# Shaping a minibinder for a T5 Orf172 domain protein

A lone tyrosine supplies the only aromatic ring in a binding site rich in leucine and isoleucine. This mostly helical surface belongs to our target, a bacterial protein containing a bacteriophage T5 Orf172 DNA-binding domain.

Target sequence: MEEYKYNKIPLTPAIIEDLIIALLNGKTIKRDEIVKTVLEYHKNNGGLLPSSKDFPRSVKKALANLSKKGWVSNKSYGFWEVHKEDSPIVEGNDAQEEEATKEVEIPELAVYGSGSSAVYLYYFENYKKLALLQNKQTWPCKIGKSDSDPVIRILSQVSTALPEVPTIEYIIKTNDASLLETMLHSILKLKGKKVESSPGSEWFDTNPKEVIELIELVNKNLLDA

Starting minibinder, 63 residues: QNLDFDYSKLTYDKLMKLIDESKNLTEEQKKEFKSELKYYKEKGMKEKYLYVAVIVLAAIVAF

Computed backbone of the complex, before any changes:
């Protein structure tokens, strides 16, 4: 049976921050009620009386710290909304680019075109498998760009937040990846293929062959004109 | 097989021809695209010209 994390510990502003999130996330509540709720919970669960005789100021400090993190907002005089979303990927995902690269074995990668930048296509294999089991030929594919090493870029996006390694289908090198990416995104959006439920704007319900065929179709139109 | 996208082919005359020949663009869309391409070409705004050019090409190909 798990005991209260702060059993026998005096309240500090850091503990108050933790309790505000744990008890009040998703609520809008007056500061006086925040003070009462945190103190009663801590005391009832075996915590020690606050070490500071100015406990309400400790709550004010905790709210200020949470506001700097973007997890609380002052909505009106004395009312606070607590809104910690599911933890965003913090500094770790960018700082772990080298480590993620070392831990991922990448099969032989198809590279097309030439130039100093690249457009890439990747997806997660389990989404492809699900689509195929459902007799579909398309699945969520991410189409993005990189001004440098696209493999390292892709691995940095997924190394700390996601439970699986992406399947990088190919890289298309080009002299202006922003233009190629914009064109492909625009075609796919106009065809109604954007994944609207994703938080990102670069996911499309397509497949690697369809995207290659779109580039070939564009090139054919330019040659025939 | 050729996946090279040759930006030098996005000339004004080619794009105007492609717009005129499109069966899927409305007359209003054709006028707007032509107007935007002309504006940025005349102002020498190459980056904005190319951006509009790829949007025009996307609209032609998508439909």
């Amino acid at each position: 049976m798990e005991e209260y994390k702060y059993n026998k510990i005096p309240l500090t502003p850091a503990i108050i921050e933790d309790l505000i999130i744990a008890l009040l996330n998703g609520k809008t509540i007056k500061r006086d009620e925040i003070v009462k709720t945190v103190l009663e919970y801590h005391k009832n669960n075996g915590g020690l009386l606050p070490s500071s005789k100015d406990f309400p100021r400790s709550v004010k400090k905790a709210l200020a710290n949470l506001s700097k993190k973007g997890w609380v907002s002052n909505k009106s005089y004395g009312f606070w909304e607590v809104h910690k979303e599911d933890s965003p990927i913090v500094e770790g995902n960018d700082a772990q680019e080298e480590e993620a690269t070392k831990e991922v074995e990448i099969p032989e990668l198809a590279v097309y075109g030439s130039g100093s930048s690249a457009v890439y296509l990747y997806y997660f294999e389990n989404y492809k498998k699900l689509a195929l089991l459902q007799n579909k030929q398309t699945w969520p594919c991410k189409i993005g760009k990189s001004d440098s090493d696209p493999v390292i870029r892709i691995l940095s996006q997924v190394s700390t937040a996601l439970p699986e390694v992406p399947t990088i289908e190919y890289i298309i090198k080009t002299n202006d990846a922003s233009l190629l990416e914009t064109m492909l995104h625009s075609i796919l959006k106009l065809k109604g293929k954007k994944v609207e439920s994703s938080p990102g704007s670069e996911w499309f319900d397509t497949n690697p062959k369809e995207v290659i065929e779109l580039i070939e179709l564009v090139n054919k139109n330019l040659l025939d004109a | 097989q050729n996946l090279d996208f040759d930006y030098s082919k996005l000339t004004y005359d080619k794009l105007m021809k492609l717009i005129d020949e499109s069966k899927n663009l409305t007359e209003e869309q054709k006028k707007e695209f032509k107007s935007e391409l002309k504006y940025y070409k005349e102002k020498g705004m190459k980056e904005k010209y190319l951006y509009v050019a790829v949007i025009v090409l996307a609209a032609i190909v998508a439909f």

All structures and binding changes here come from computer modelling of the interface, not from measurement. Each candidate adds a mutation to the working design, the best binder so far, and is compared with it.

## 1. Leu10 to Phe

What happens when an aromatic ring replaces this leucine in a binder loop?

Prediction: The mutation is expected to enhance affinity. Both side chains rest against the target's Leu222, which the broader ring may cover better. Neighbouring contacts shift too, so the cause is uncertain. Binder Phe5 leaves target Val218 and Leu222, meets Leu179 and gains a backbone hydrogen bond to Thr174, while binder Tyr7 loses its bond to that threonine. Phe10 enters the working design.

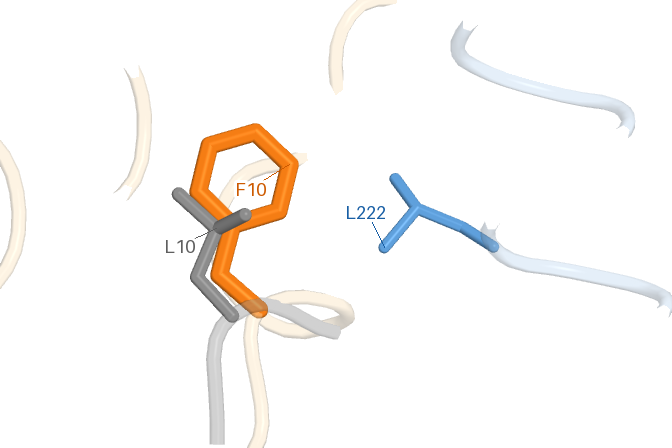
Leu10 to Phe, with the old side chain in gray, the new one in orange and target Leu222 in blue. Dashes in these pictures mark polar contacts in a single prediction; the description keeps to bonds found in a majority of the models.

## 2. Lys14 to Met

Can uncharged methionine stand in for lysine in the binder's first helix?

Prediction: Binding is expected to be far weaker. Lysine hydrogen-bonds to the backbone of target Leu222 and Ala225. Methionine touches both residues, but its side chain cannot donate a hydrogen bond, which probably explains the loss. Lys14 stays.

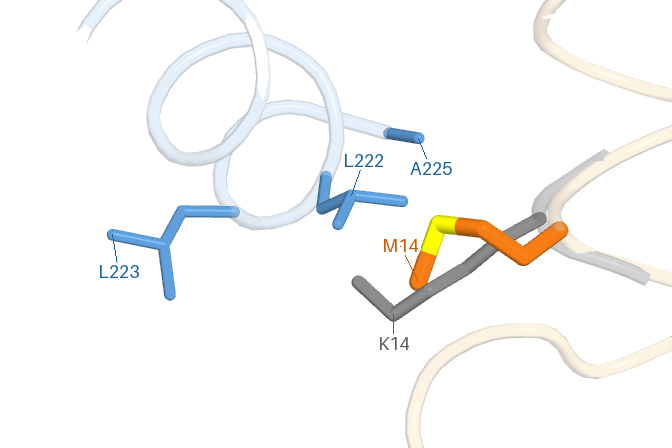
Lys14 to Met beside target Leu222, Leu223 and Ala225.

## 3. Lys14 to Arg

What about arginine, which keeps the positive charge?

Prediction: This candidate ranks lower. Arginine still touches target Ala225 and bonds to the backbone of Leu222, but the hydrogen bond to Ala225 disappears. Together with methionine, it suggests that the placement of the donor matters beyond charge alone. The working design keeps lysine.

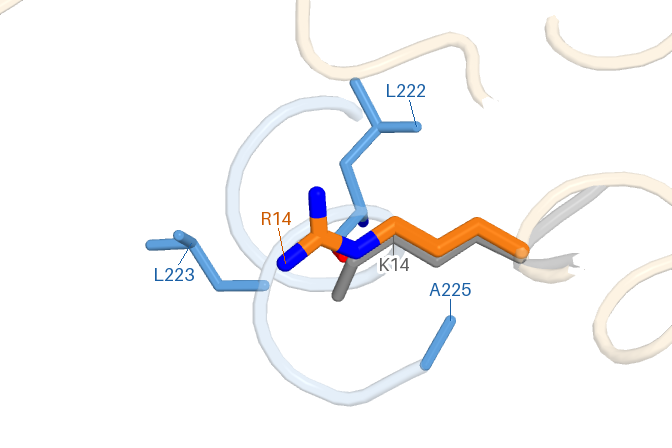
Lys14 to Arg with target Leu222, Leu223 and Ala225.

## 4. Ala58 to Leu

How does the binder's third helix respond to a larger hydrophobic side chain here?

Prediction: Leucine is predicted to destabilize the complex greatly. Alanine's methyl group sits against target Ser186 and Ile187, and there may be no room for more. Crowding is only an inference, because the variant cannot be placed reliably on the target. Ala58 remains.

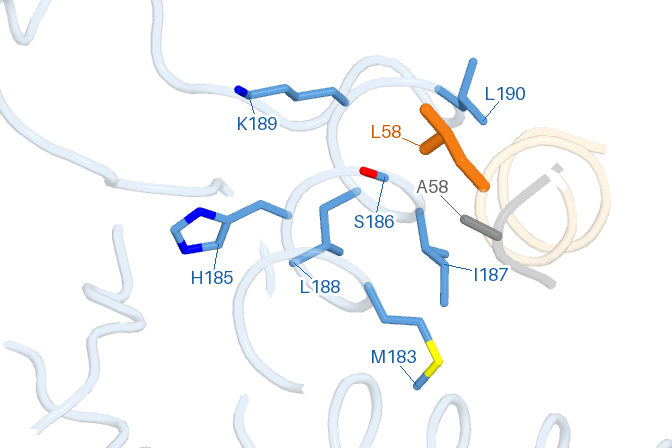
Ala58 to Leu, laid onto the working design's pose, near target Met183, Ser186, Ile187 and Leu190.

## 5. Tyr7 to Ser

What follows when a binder loop trades tyrosine for the much smaller serine?

Prediction: Predicted binding is stronger. Tyrosine lies against target Asp176 and Leu179, whereas serine hydrogen-bonds to Asp176 through both backbone and side chain. A hydroxyl close to the main chain seems to suit this aspartate.

Binder Phe5 also gains contact with target Asp176, and binder Leu57 with target Met183. The gains apparently outweigh any repulsion as binder Asp6 comes near the similarly charged Asp176. Ser7 joins Phe10 in the working design.

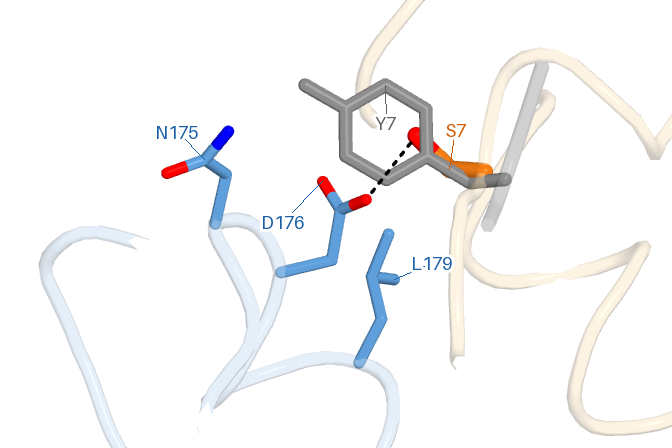
Tyr7 to Ser beside target Asn175, Asp176 and Leu179.

## 6. Gln1 to Arg

Does a positive side chain at the binder's N-terminus make a difference?

Prediction: The ranking hardly moves. Glutamine's backbone hydrogen bond to target Glu216 gives way to a salt bridge with that residue and contact with Ile212. Meanwhile, binder Asn2 stops packing against target Asn219, so gains and losses may cancel. Gln1 is retained.

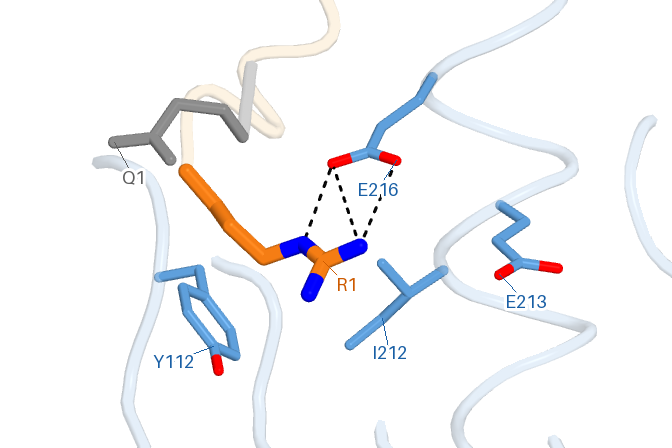
Gln1 to Arg near target Tyr112, Ile212, Glu213 and Glu216.

## 7. Leu3 to Ile

Does it matter where this loop side chain branches?

Prediction: Expected affinity is about the same. Leucine nestles among target Tyr112, Ile212, Ile215 and Glu216. Isoleucine keeps these neighbours and adds Ile172, suggesting that the largely nonpolar patch accepts either shape. Leu3 stays.

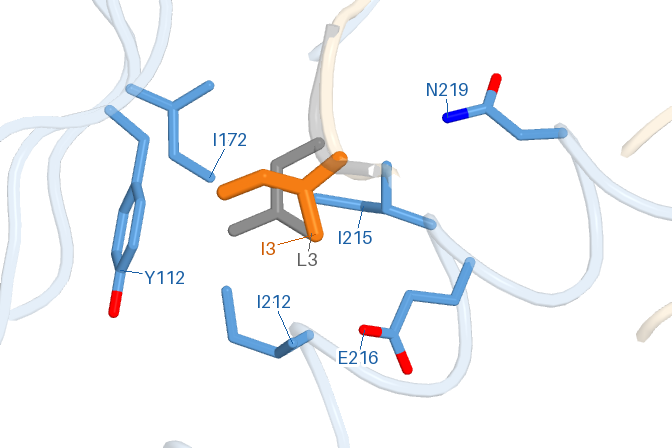
Leu3 to Ile among target Tyr112, Ile172, Ile212, Ile215 and Glu216.

## 8. Lys17 to Phe

What if a ring replaces this lysine in the first helix?

Prediction: The mutation is expected neither to help nor to hurt. Either side chain touches target Ala225, whose small size may offer the ring little extra surface to bury. The working design is unchanged.

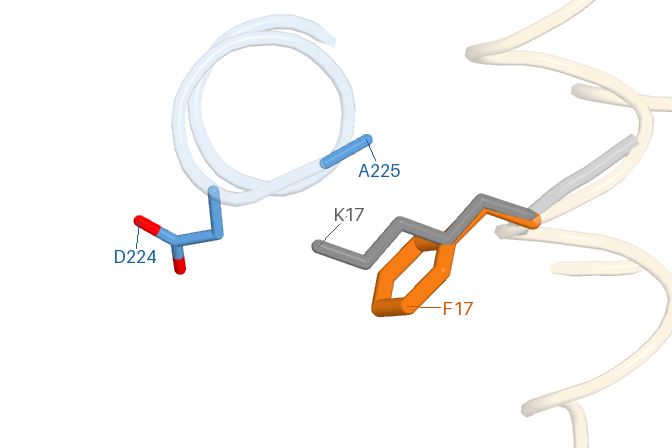
Lys17 to Phe beside target Asp224 and Ala225.

## 9. Val54 to Ile

What does an extra carbon do at this position in the third helix?

Prediction: Predicted binding holds steady. Like valine, isoleucine meets target Leu179, Thr182 and Met183. Both branch at the beta carbon, next to the backbone, and probably fit in much the same way. Val54 remains.

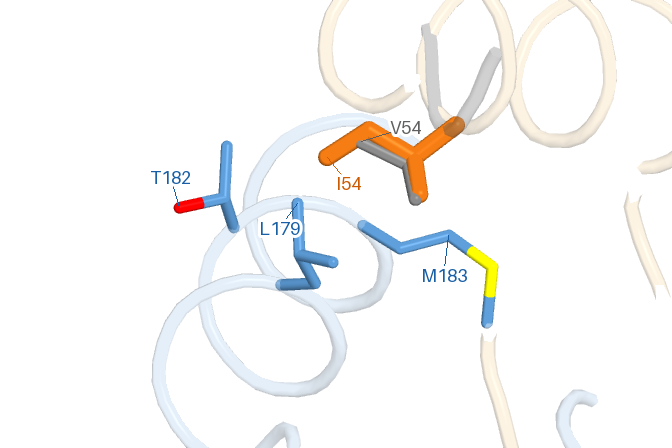
Val54 to Ile against target Leu179, Thr182 and Met183.

## 10. Val54 to Leu

And if the branch sits one carbon farther out?

Prediction: Leucine is expected to reduce affinity. It touches the same target residues as valine, but binder Leu57 loses contact with target Met183 and Val218. Since the equally large isoleucine is tolerated, shape is the likely cause of the disturbance. Valine is kept.

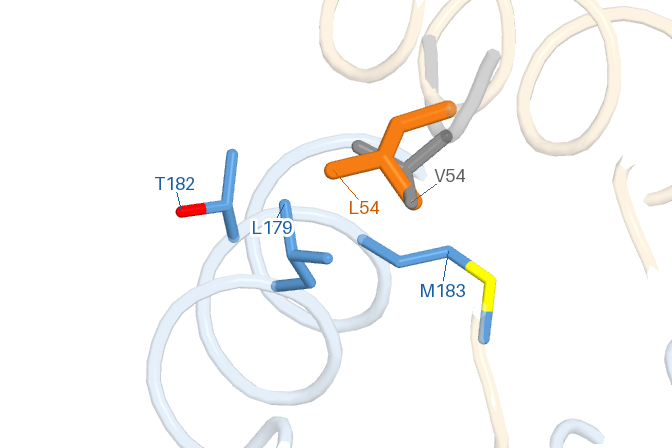
Val54 to Leu with target Leu179, Thr182 and Met183.

## 11. Lys9 to Phe

How does another ring fare in the loop, next to binder Phe10?

Prediction: This candidate ranks far lower. Lysine only grazes target Leu222, and phenylalanine settles against it. However, binder Asn2 loses its packing with target Asn219, and binder Leu57 parts from target Met183 and Val218. The local gain may come at the expense of the wider fit, and Lys9 stays.

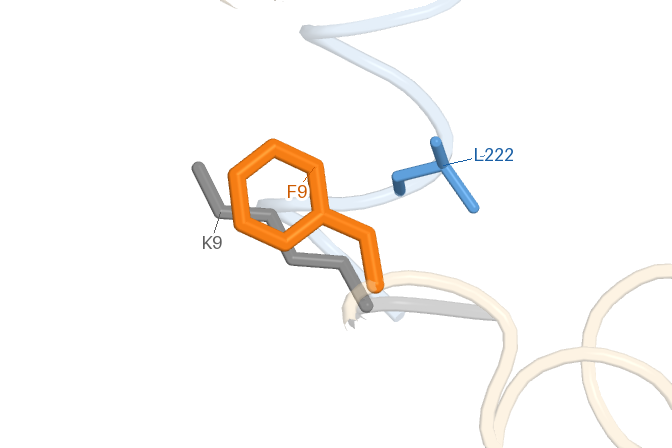
Lys9 to Phe near target Leu222.

## 12. Leu50 to Met

What comes of putting a flexible, unbranched side chain here in the third helix?

Prediction: The complex is predicted to be about as stable as before. Methionine takes over leucine's contact with target Leu179, plausibly offering a similar nonpolar surface. The mutation is not adopted.

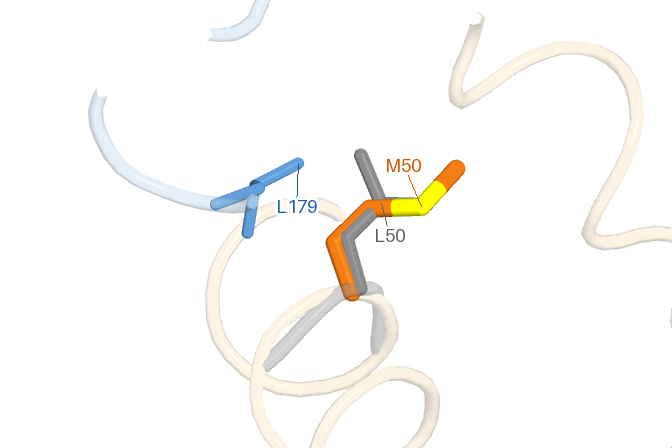
Leu50 to Met beside target Leu179.

## 13. Ala62 to Ser

What is the effect of adding a hydroxyl at the end of the third helix?

Prediction: Little change in affinity is expected. Alanine touches target Ile187 and Leu190, while serine keeps only Leu190. The lost contact seems to contribute little from this position. Ala62 is retained.

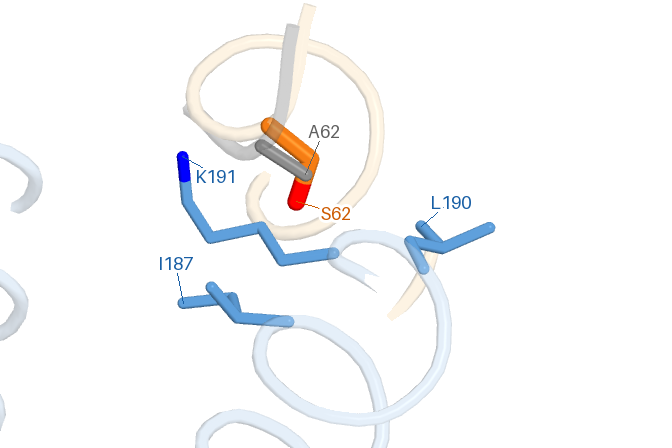
Ala62 to Ser near target Ile187, Leu190 and Lys191.

## 14. Phe63 to Val

What happens when the binder's last residue shrinks?

Prediction: The candidate ranks about level with the working design. There, phenylalanine has no lasting contact with the target, and its replacement merely brushes target Lys191. Neither appears to support the interface much, and Phe63 stays.

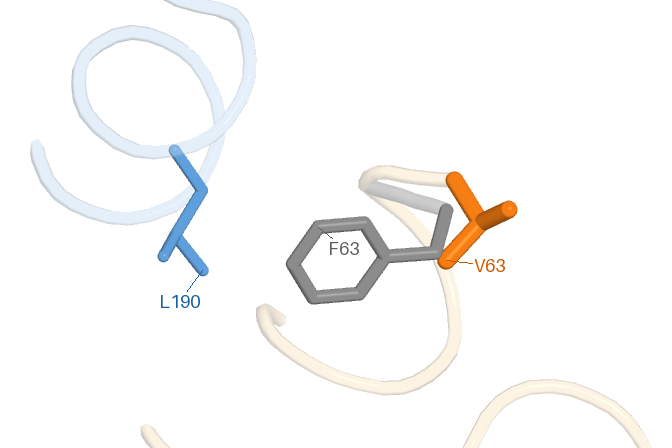
Phe63 to Val near target Leu190.

## 15. Lys17 to Leu

How does leucine, a good helix former, compare with this lysine?

Prediction: Predicted binding is essentially unchanged. Contact with target Ala225 persists, as it does with phenylalanine. Unlike binder Lys14, this lysine makes no hydrogen bond to the target, which may be why it is replaceable. The working design stands.

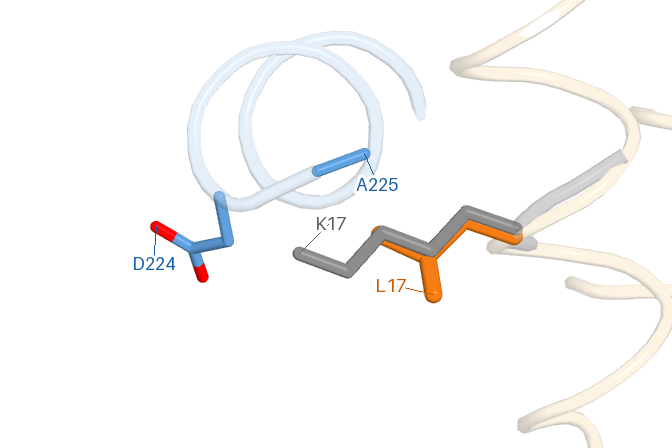
Lys17 to Leu with target Asp224 and Ala225.

## 16. Asp4 to Glu

Does lengthening this acidic loop residue alter anything?

Prediction: Modelled affinity stays about level. Both versions hydrogen-bond to target Asn219 through the binder's backbone, so side-chain length probably matters little. Asp4 remains.

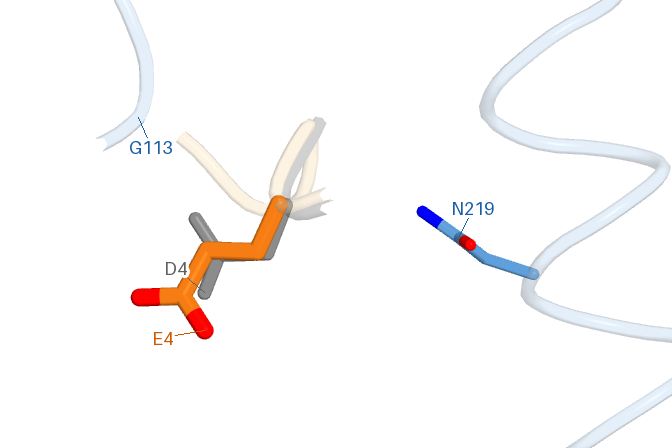
Asp4 to Glu near target Gly113 and Asn219.

## 17. Ile55 to Ser

What if this isoleucine in the third helix becomes small and polar?

Prediction: The mutation is expected to be roughly neutral. Isoleucine only skims target Thr182 and Ser186, so there is probably little to lose. Serine finds no consistent partner, while binder Tyr51 picks up contact with target Leu179. Ile55 is kept.

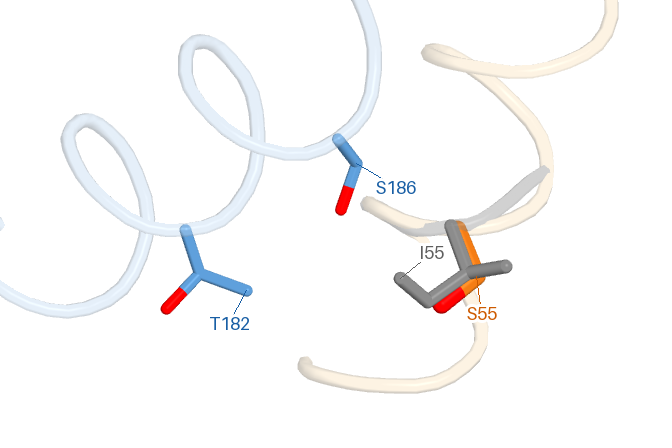
Ile55 to Ser beside target Thr182 and Ser186.

## 18. Leu50 to Asn

How does a polar amide fare in place of this helical leucine?

Prediction: The two designs rank about equally. Asparagine lies against target Leu179, just as leucine and methionine do, suggesting that this contact does not demand a hydrophobic side chain. Leu50 stays.

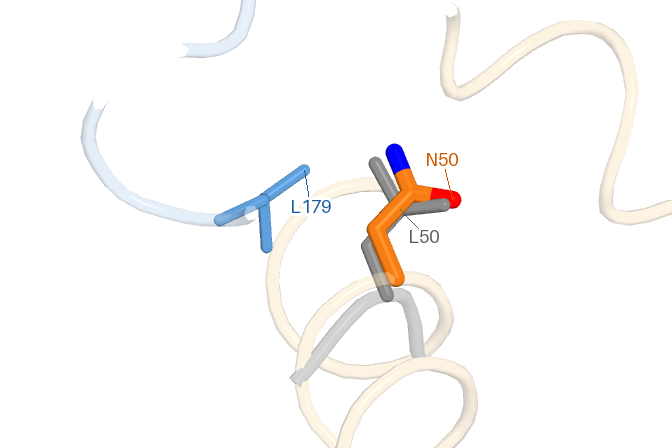
Leu50 to Asn with target Leu179.

## What the target wants

The best design overall carries Leu10 to Phe and Tyr7 to Ser. It ranks far higher than the starting binder, and its interface is predicted with confidence.

Final sequence: QNLDFDSSKFTYDKLMKLIDESKNLTEEQKKEFKSELKYYKEKGMKEKYLYVAVIVLAAIVAF

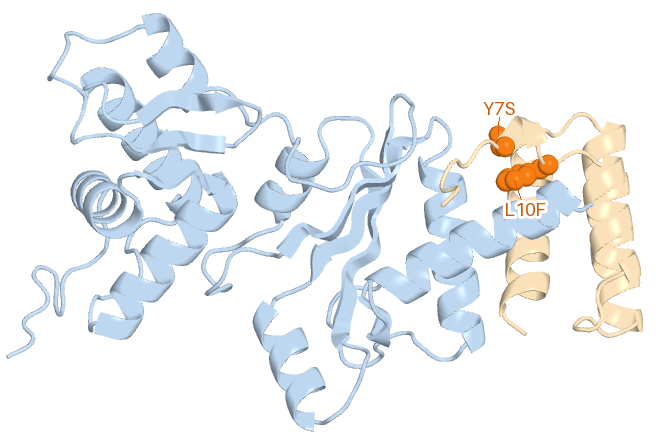
The final complex, with the target in pale blue, the binder in pale orange and the side chains of binder Ser7 and Phe10 as orange spheres.

The predictions favor a hydrophobic binder face supported by well-placed hydrogen bonds. In the opening loop, binder Leu3 meets the patch around target Tyr112, binder Phe5 covers target Leu179, Leu180 and Met183, and phenylalanine is preferred to leucine at binder position 10, against target Leu222. From the third helix, binder Leu57 and Val61 both reach target Val218, although neither is varied here. That helix does best with beta-branched valine or isoleucine at 54 and a small alanine at 58.

Among polar groups, the predictions favor serine at binder position 7 for target Asp176, and lysine at 14 for the backbone of target Leu222 and Ala225. Binder positions 1, 3, 4, 17, 50, 55, 62 and 63 tolerate the substitutions tried, without clear gain. The modelling argues against methionine or arginine at 14, leucine at 54 or 58, and phenylalanine at 9, where a closer local contact comes with lost packing elsewhere.